A surface that mixes acidic side chains with exposed nonpolar ones asks two things of a binder: it must cover the nonpolar groups, and it must supply partners for any charges and backbone groups it shields from water. Such a surface, built from both helices and loops, is found on the methanogenic corrinoid protein MtbC1 from Eubacteriales.

The target sequence is: MNEALIKAITDLNEDKVKKMVKEELKKGVTPEEILAVFQRGMDNVGNLYEESEYFIADLIMAGIIFREILDLEEMKFDKSIIQKNSIGDIVLGTVKGDLHDIGKDIFADIATSAGFVIHDLGVDVDPVNFVQKIRETNAKIVGMSGVLSLAISSMKETVDAIEKAGLRNNVKIIAGGNLLNEDAYQYIGADAFANNATEGLKMCKKWMNKDR

The starting design is a two-helix minibinder of 74 residues: MEGFSEEEKKELKEPVRPLIKKAIKIIIEAIREARKEASDGGDPEKVKEFIRFLNELIEFLIDVYYAVMEFLSQ

Predicted complex (target, then binder):
């Protein structure tokens, strides 16, 4: 295991990580081996966050660095390997009538750093687009974002559409937003509620048994 | 906002989101530069305190964003 690269990732040293990854690939290290090293580094970042040594910006940076590494020309590989080694797929979007994307984007970055594959539908997403993406990806998790009070009804419409499509039992649905509470998520029909991105990530990992 | 029309609420919401996103991106870049300076021989403890402050600023901006959007939704 490349301990120097793990340390560079853990330190979130973007320039050093990019340089070292390119050097390792030139030596014949496979992209699969690089991804394994990244998972170790991302686990370290997550632990530092849990210990209050790192903060939310560090989780965001980890996701940014990982995406940059995956986009390197030298990291040409069969992307299905990411799904094979991923902890799961998440269909994610801000529900219809809501344009809020900051919390969703933060969640997407930290979930990516944790090893999820994110299928981000964007904002103002019609319920049918959630259904279509679930079918296309066979995702087991659906994340709905919303801040406005109208988002609660839109989230319920989305859950109802998933149920009407016969997919409700195939997925776990998490709802996130500043106005959500336990009463709201029961009305919506979601499986869980998260009022911040890190709690949302913990629930998604629990559903996929990543910590086991 | 009892005094704001739906059109005025829309106009107020439009600039808030991109402004907050831009501010967060600037702060993340400042954190990246601060870490680079520490790696290049800067004072590690002073840099760590500065990074902590910048992270608290990001959390504050997220709270401001949610508070403004909640206020405009009333």
């Amino acid at each position: 295991m490349n301990e120097a690269l793990i340390k560079a990732i853990t330190d979130l040293n973007e320039d050093k990580v990019k340089k070292m990854v390119k050097e390792e690939l030139k030596k014949g290290v496979t992209p699969e081996e690089i991804l394994a090293v990244f998972q170790r580094g991302m686990d370290n970042v997550g632990n530092l966050y849990e210990e209050s040594e790192y903060f939310i910006a560090d989780l965001i940076m980890a996701g940014i660095i990982f995406r940059e590494i995956l986009d390197l020309e030298e990291m040409k590989f069969d992307k299905s390997i990411i799904q094979k080694n991923s902890i799961g797929d998440i269909v994610l979007g801000t529900v219809k009538g809501d344009l809020h994307d900051i919390g969703k984007d933060i969640f997407a970055d930290i979930a990516t750093s944790a090893g999820f594959v994110i299928h981000d539908l964007g904002v103002d997403v019609d319920p049918v687009n959630f259904v279509q993406k679930i079918r296309e990806t066979n995702a087991k998790i659906v994340g709905m974002s919303g801040v406005l009070s109208l988002a609660i009804s839109s989230m319920k419409e989305t859950v109802d559409a998933i149920e009407k499509a016969g997919l409700r039992n195939n997925v776990k649905i998490i709802a996130g937003g500043n106005l959500l509470n336990e009463d709201a998520y029961q009305y919506i029909g979601a499986d869980a509620f998260a009022n911040n991105a890190t709690e949302g990530l913990k629930m998604c990992k629990k559903w996929m048994n990543k910590d086991r | 906002m009892e005094g704001f029309s739906e059109e005025e609420k829309k106009e107020l919401k439009e600039p808030v989101r991109p402004l907050i996103k831009k501010a967060i991106k600037i702060i993340i870049e400042a954190i990246r530069e601060a870490r680079k300076e520490a790696s290049d021989g800067g004072d590690p403890e002073k840099v760590k305190e500065f990074i902590r402050f910048l992270n608290e600023l990001i959390e504050f901006l997220i709270d401001v964003y949610y508070a403004v959007m909640e206020f405009l939704s009333q």

Every effect described here rests on a computed assessment of a predicted interface, so neither structures nor outcomes are measurements. Each step alters the working design, meaning the best so far, and only advantageous steps are carried forward.

Step 1 combines R35→Q in helix 1 with K48→R in helix 2 and is predicted to be damaging. One change removes a positive charge and the other reshapes one. Neither this variant nor the starting design can be placed reliably on the target, so contacts offer no explanation.

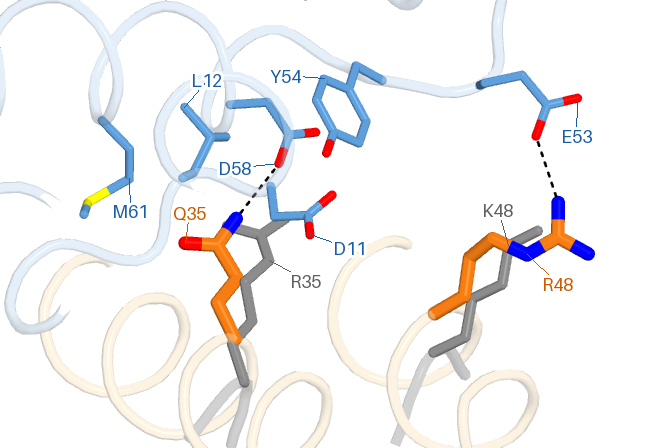
R35→Q and K48→R near target E53, Y54 and D58, with old side chains in gray, new ones in orange and target residues in blue. The close-ups each come from a single predicted structure, whose polar contacts are dashed; the discussion ignores those that don't recur across predictions.

In step 2, R32→L and E59→Q are predicted to be tolerated, with no real gain. Each helix gives up a charged side chain, and the binder's placement remains uncertain.

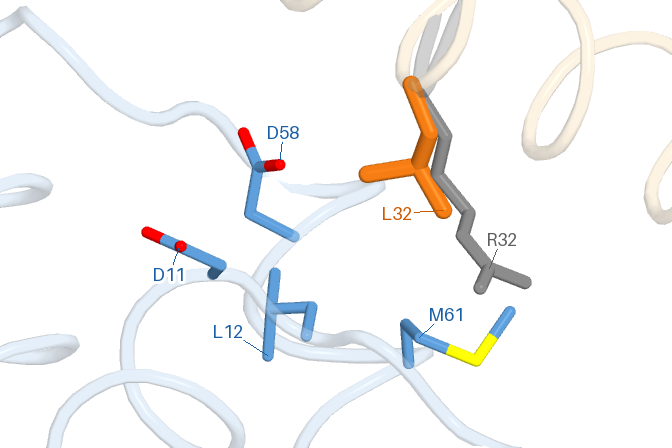
R32→L near target D11, L12, D58 and M61, with the old binder laid onto the new pose.

Step 3, R32→K with Y65→F, is predicted to be neutral. These conservative changes preserve a positive charge and an aromatic ring, and no dependable binding geometry emerges.

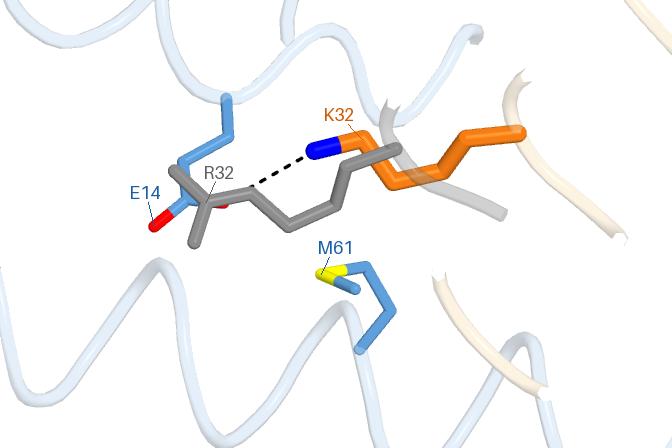
R32→K beside target E14 and M61.

For R17→Q and I51→L in step 4, the prediction is again one of little effect. There are still no trustworthy contacts to interpret, and the starting sequence remains the working design.

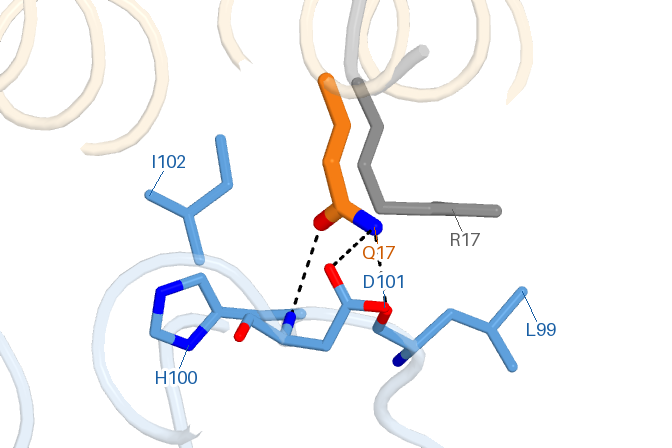
R17→Q near target L99, H100, D101 and I102.

Step 5 introduces K36→D, S39→R, R52→Y and N55→S, which together are predicted to be advantageous. The binder now takes a defined position. Its R39 hydrogen-bonds to the backbone of target D11 and lies against that residue and target N13. On helix 2, Y52 rests against target F55, while S55 hydrogen-bonds to the backbone of target A57. Binder D36 makes no lasting contact.

A short serine may let the helix approach the target backbone closely, although this step cannot apportion the credit. All four changes enter the working design.

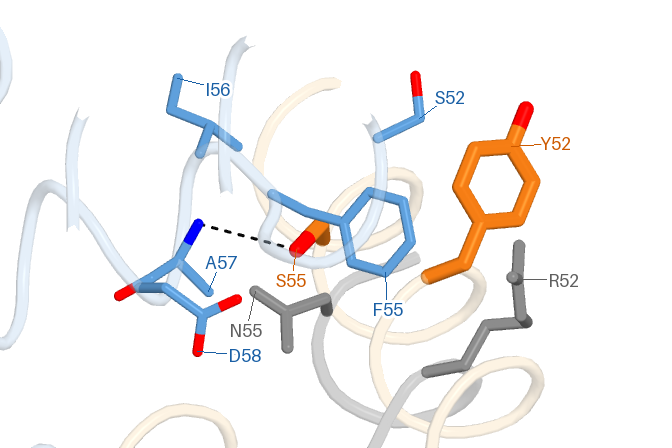
N55→S and R52→Y with target F55, I56 and A57.

The pairing of R17→Q and S73→D in step 6 is predicted to be advantageous. Binder position 17 trades a salt bridge with target D101 for packing against target H100 and I102. At binder position 73, aspartate keeps the serine's contact with target L148 and adds hydrogen bonds to the side chain and backbone of target S149, a natural role for a carboxylate. These gains may outweigh the lost salt bridge and a lost contact between binder E70 and target L179.

Both changes are kept. R17→Q brought no gain as part of step 4, so either it needs a settled interface or D73 supplies the benefit.

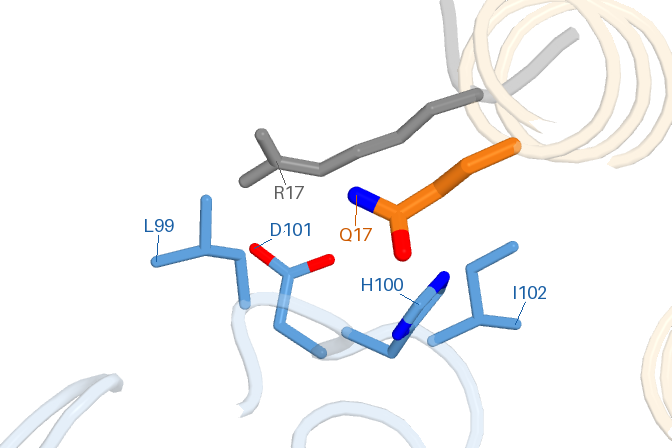
R17→Q alongside target H100, D101 and I102.

Step 7 makes K13→Q and I28→L, with an advantageous predicted result. Binder I28 only grazed target I60, M61 and I64, whereas L28 sits against target A57, I60 and M61. Leucine branches farther from the backbone, which may suit this nonpolar patch better. Binder Q13 brushes target H100 and L148, where the lysine had no persistent contact, and binder R32 leaves target M61. The contacts point to leucine without isolating it, and both changes go forward.

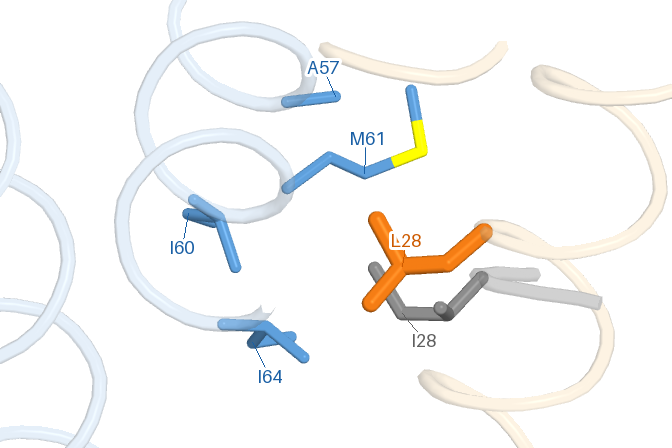
I28→L facing target A57, I60, M61 and I64.

In step 8, I31→T and R32→K are predicted to be advantageous. Binder T31 settles against target A57, where isoleucine only skimmed target A57 and D58. Binder R32 formed a salt bridge with target E14, and K32 pairs with both E14 and D15.

Elsewhere, binder S55 gains a hydrogen bond to the backbone of target I56, binder Y65 gains one to target H100, and binder R39 picks up packing on target N13. Binder K48 loses its bond to the backbone of target S52, and binder E59 leaves target I56. The smaller side chains may allow a modest reseating, and both join the working design.

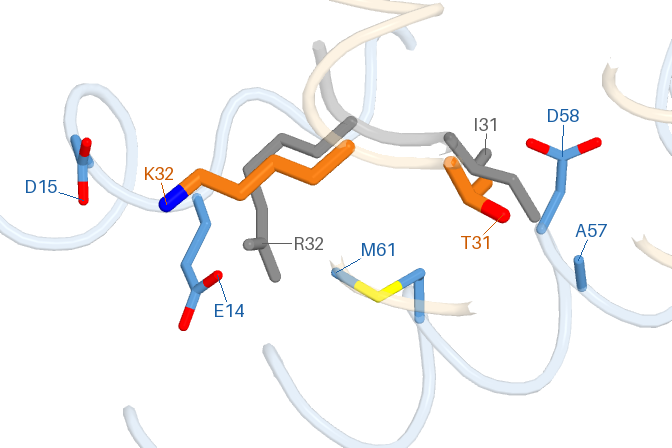
R32→K and I31→T with target E14, D15, A57 and D58.

Step 9 tries I20→V and S55→N, a combination predicted to be damaging. Valine still touches target I102. Asparagine keeps the backbone hydrogen bonds to target I56 and A57 and adds packing there and on target F55. Farther away, however, binder K32 loses target D15 and binder R39 loses target N13, despite a new salt bridge from R39 to target D11. The larger residue at binder position 55 may disturb how helix 1 sits, so more local contact need not mean a better interface.

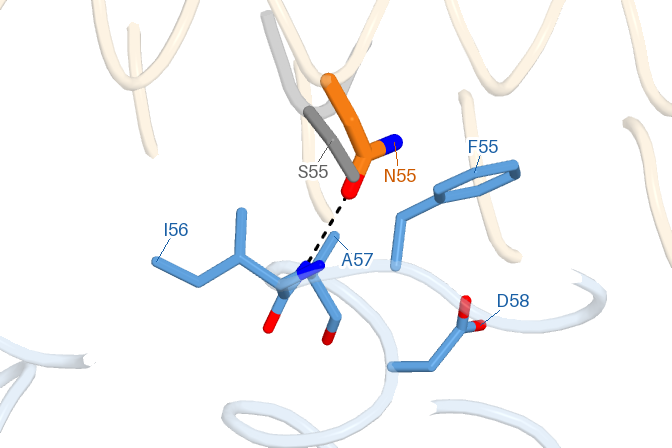
S55→N beside target F55, I56, A57 and D58.

With I51→W and Y52→N, step 10 is predicted to be severely damaging. Both original residues lay against target F55, and the variant no longer has a reliable placement. Tryptophan may be too bulky, or asparagine too short and polar to cover the ring; the two effects cannot be separated.

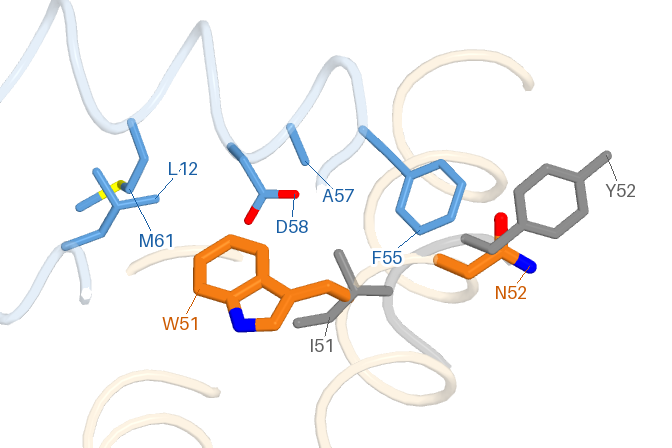
I51→W and Y52→N near target L12, F55, A57 and M61.

M69→I and E70→A, in step 11, are predicted to be tolerated. Isoleucine covers target H100 and V147 as methionine did, while alanine gives up the glutamate's hydrogen bond to target N178. Binder Y65 loses its bond to target H100, and binder Y66 gains contact with target G177. Those hydrogen bonds appear dispensable or compensated, and the working design stays as it is.

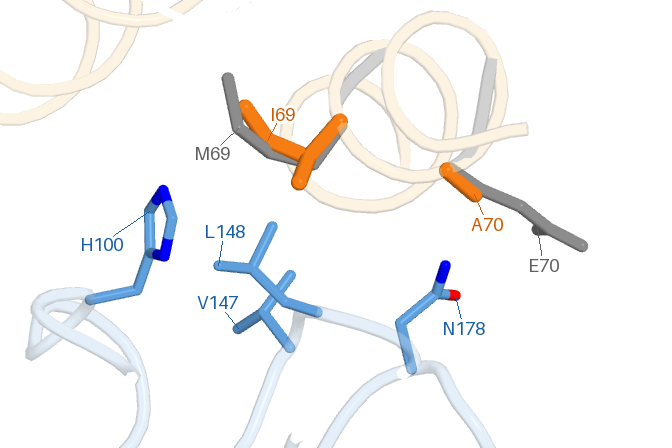
M69→I and E70→A with target H100, V147, L148 and N178.

Step 12 pairs I51→L with S55→N, and the predicted effect is damaging. Leucine maintains contact with target F55. Asparagine bonds to the backbone of target I56 but not A57, and the links from binder K32 to target D15 and binder R39 to target N13 disappear again. Suspicion falls on the change shared with step 9.

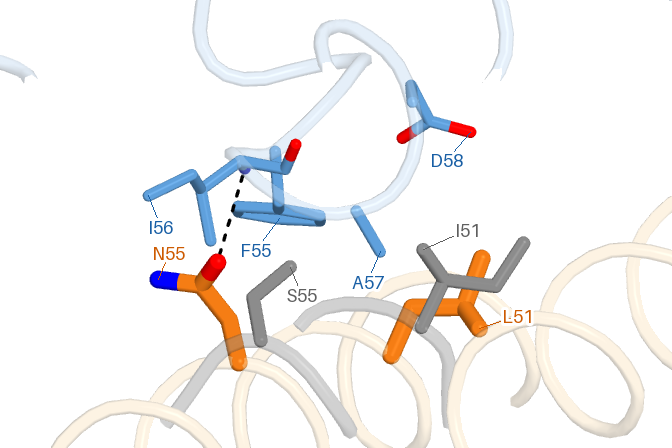
S55→N and I51→L beside target F55, I56 and A57.

In step 13, E29→R and M69→I make little predicted difference. Binder position 29 has no stable target contact with either charge, and I69 again lies on target H100 and V147. Binder Q17 gains a hydrogen bond to target D101 as binder Y65 loses its bond to target H100. Neither change is retained.

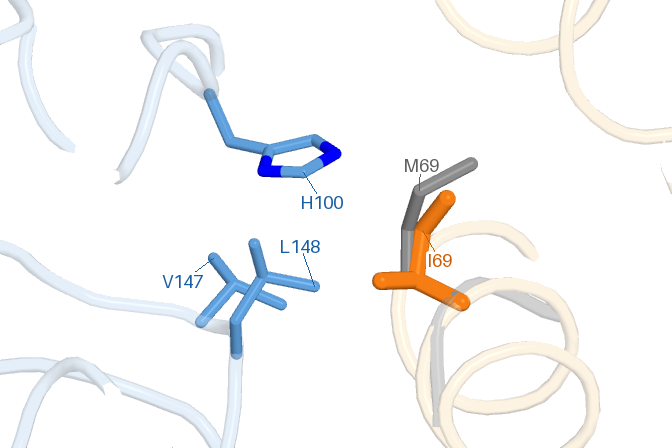
M69→I near target H100, V147 and L148.

Combining S55→N with M69→I in step 14 is predicted to be damaging. Asparagine preserves the serine's backbone bonds, and binder R39 gains polar contacts with target D11 and Y54, yet the same links to target D15 and N13 are lost. Since M69→I was tolerated in two other combinations, asparagine is the likely cause.

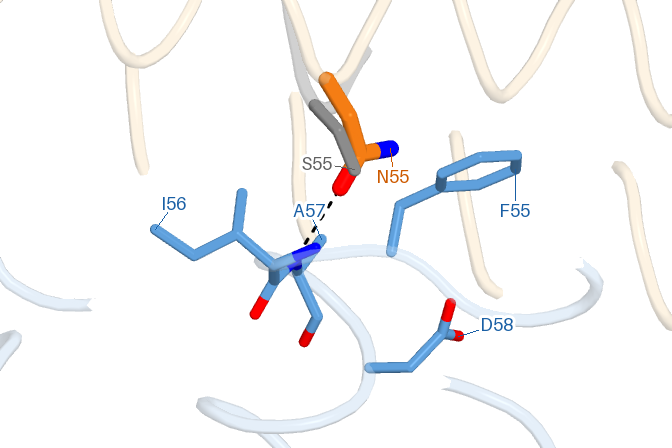
S55→N with target F55, I56, A57 and D58.

Step 15, Y52→R with V68→T, is predicted to be tolerated, without a gain that would carry it forward. Binder position 68 stays clear of the interface, and R52 lies against target F55 as tyrosine did. Arginine's long chain and flat end can plausibly stand in for a ring, which suggests that R52→Y was not the main source of the gain in step 5.

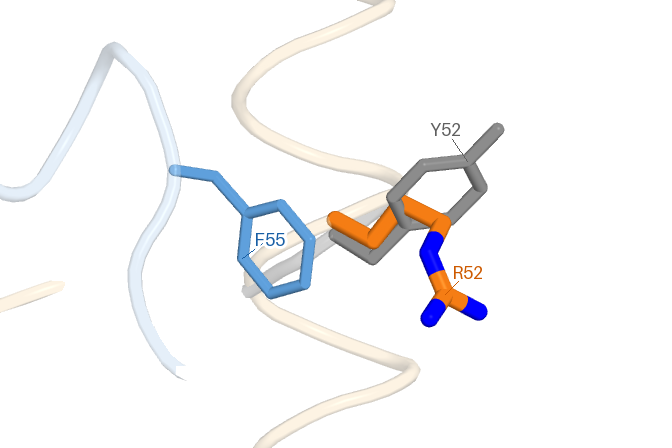
Y52→R beside target F55.

Step 16 brings together Y52→L, S55→F, Y65→Q and E70→Y and is predicted to be strongly damaging. Binder L52 scarcely reaches target F55. The new phenylalanine meets target I56 and I60, but its ring cannot make serine's hydrogen bonds. Binder Q65 bonds to target D101 and the backbone of target I102, while binder Y70 loses the bond to target N178 and only grazes target L148.

The whole binder shifts. Its K25 gains target E14 and M61, but its Q17, K32 and R35 lose contacts with target I102, D15 and E53, respectively. Bulk at binder position 55 would fit the earlier pattern, though any of the four changes may contribute.

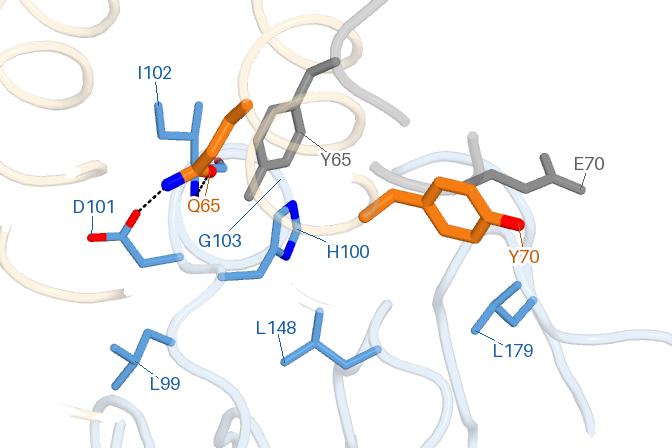
Y65→Q and E70→Y near target H100, D101, I102 and L148.

The best design overall is the working design from step 8, which has a confidently modelled interface and is predicted to be far better than the start: MEGFSEEEKKELQEPVQPLIKKAIKIILEATKEARDEARDGGDPEKVKEFIYFLSELIEFLIDVYYAVMEFLDQ

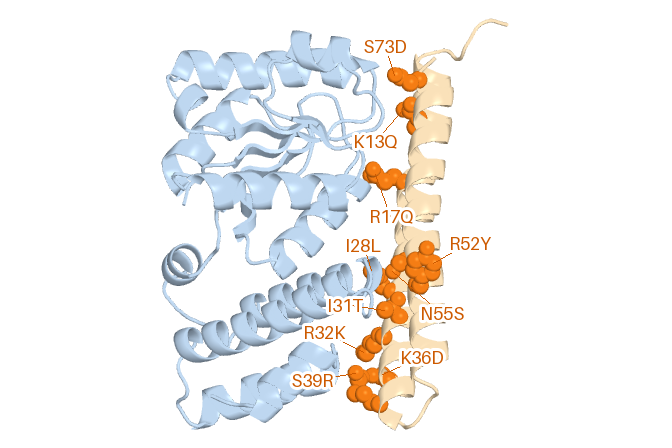
The final complex, with the target in pale blue, the binder in pale orange and side chains that differ from the start as orange spheres.

The predictions favor a binder that covers this target's nonpolar patches and meets its acids with positive charges. On helix 1, I20 covers target I102, L28 covers target I60 and M61, and the small T31 fits against target A57. On helix 2, I58 meets target A57 and I60, I62 meets target I106, and Y65, Y66 and M69 spread over target H100 and V147, with isoleucine also acceptable at position 69. Salt bridges run from binder K21 to target D101, K32 to target E14 and D15, R35 to target D58, and K48 to target E53. Several of these positions were never varied, so their roles rest on modelled contacts alone.

Exposed target backbone appears best served by hydrogen-bonding side chains, here binder Q17, R39, S55 and D73. The clearest preference is for a small serine at binder position 55, while target F55 is best flanked by a medium aliphatic residue at binder position 51 and tyrosine or arginine at 52. The predictions argue against enlarging that serine, against pairing a bulky residue at 51 with a short polar one at 52, and against adding local packing at the expense of contacts across the rest of the interface.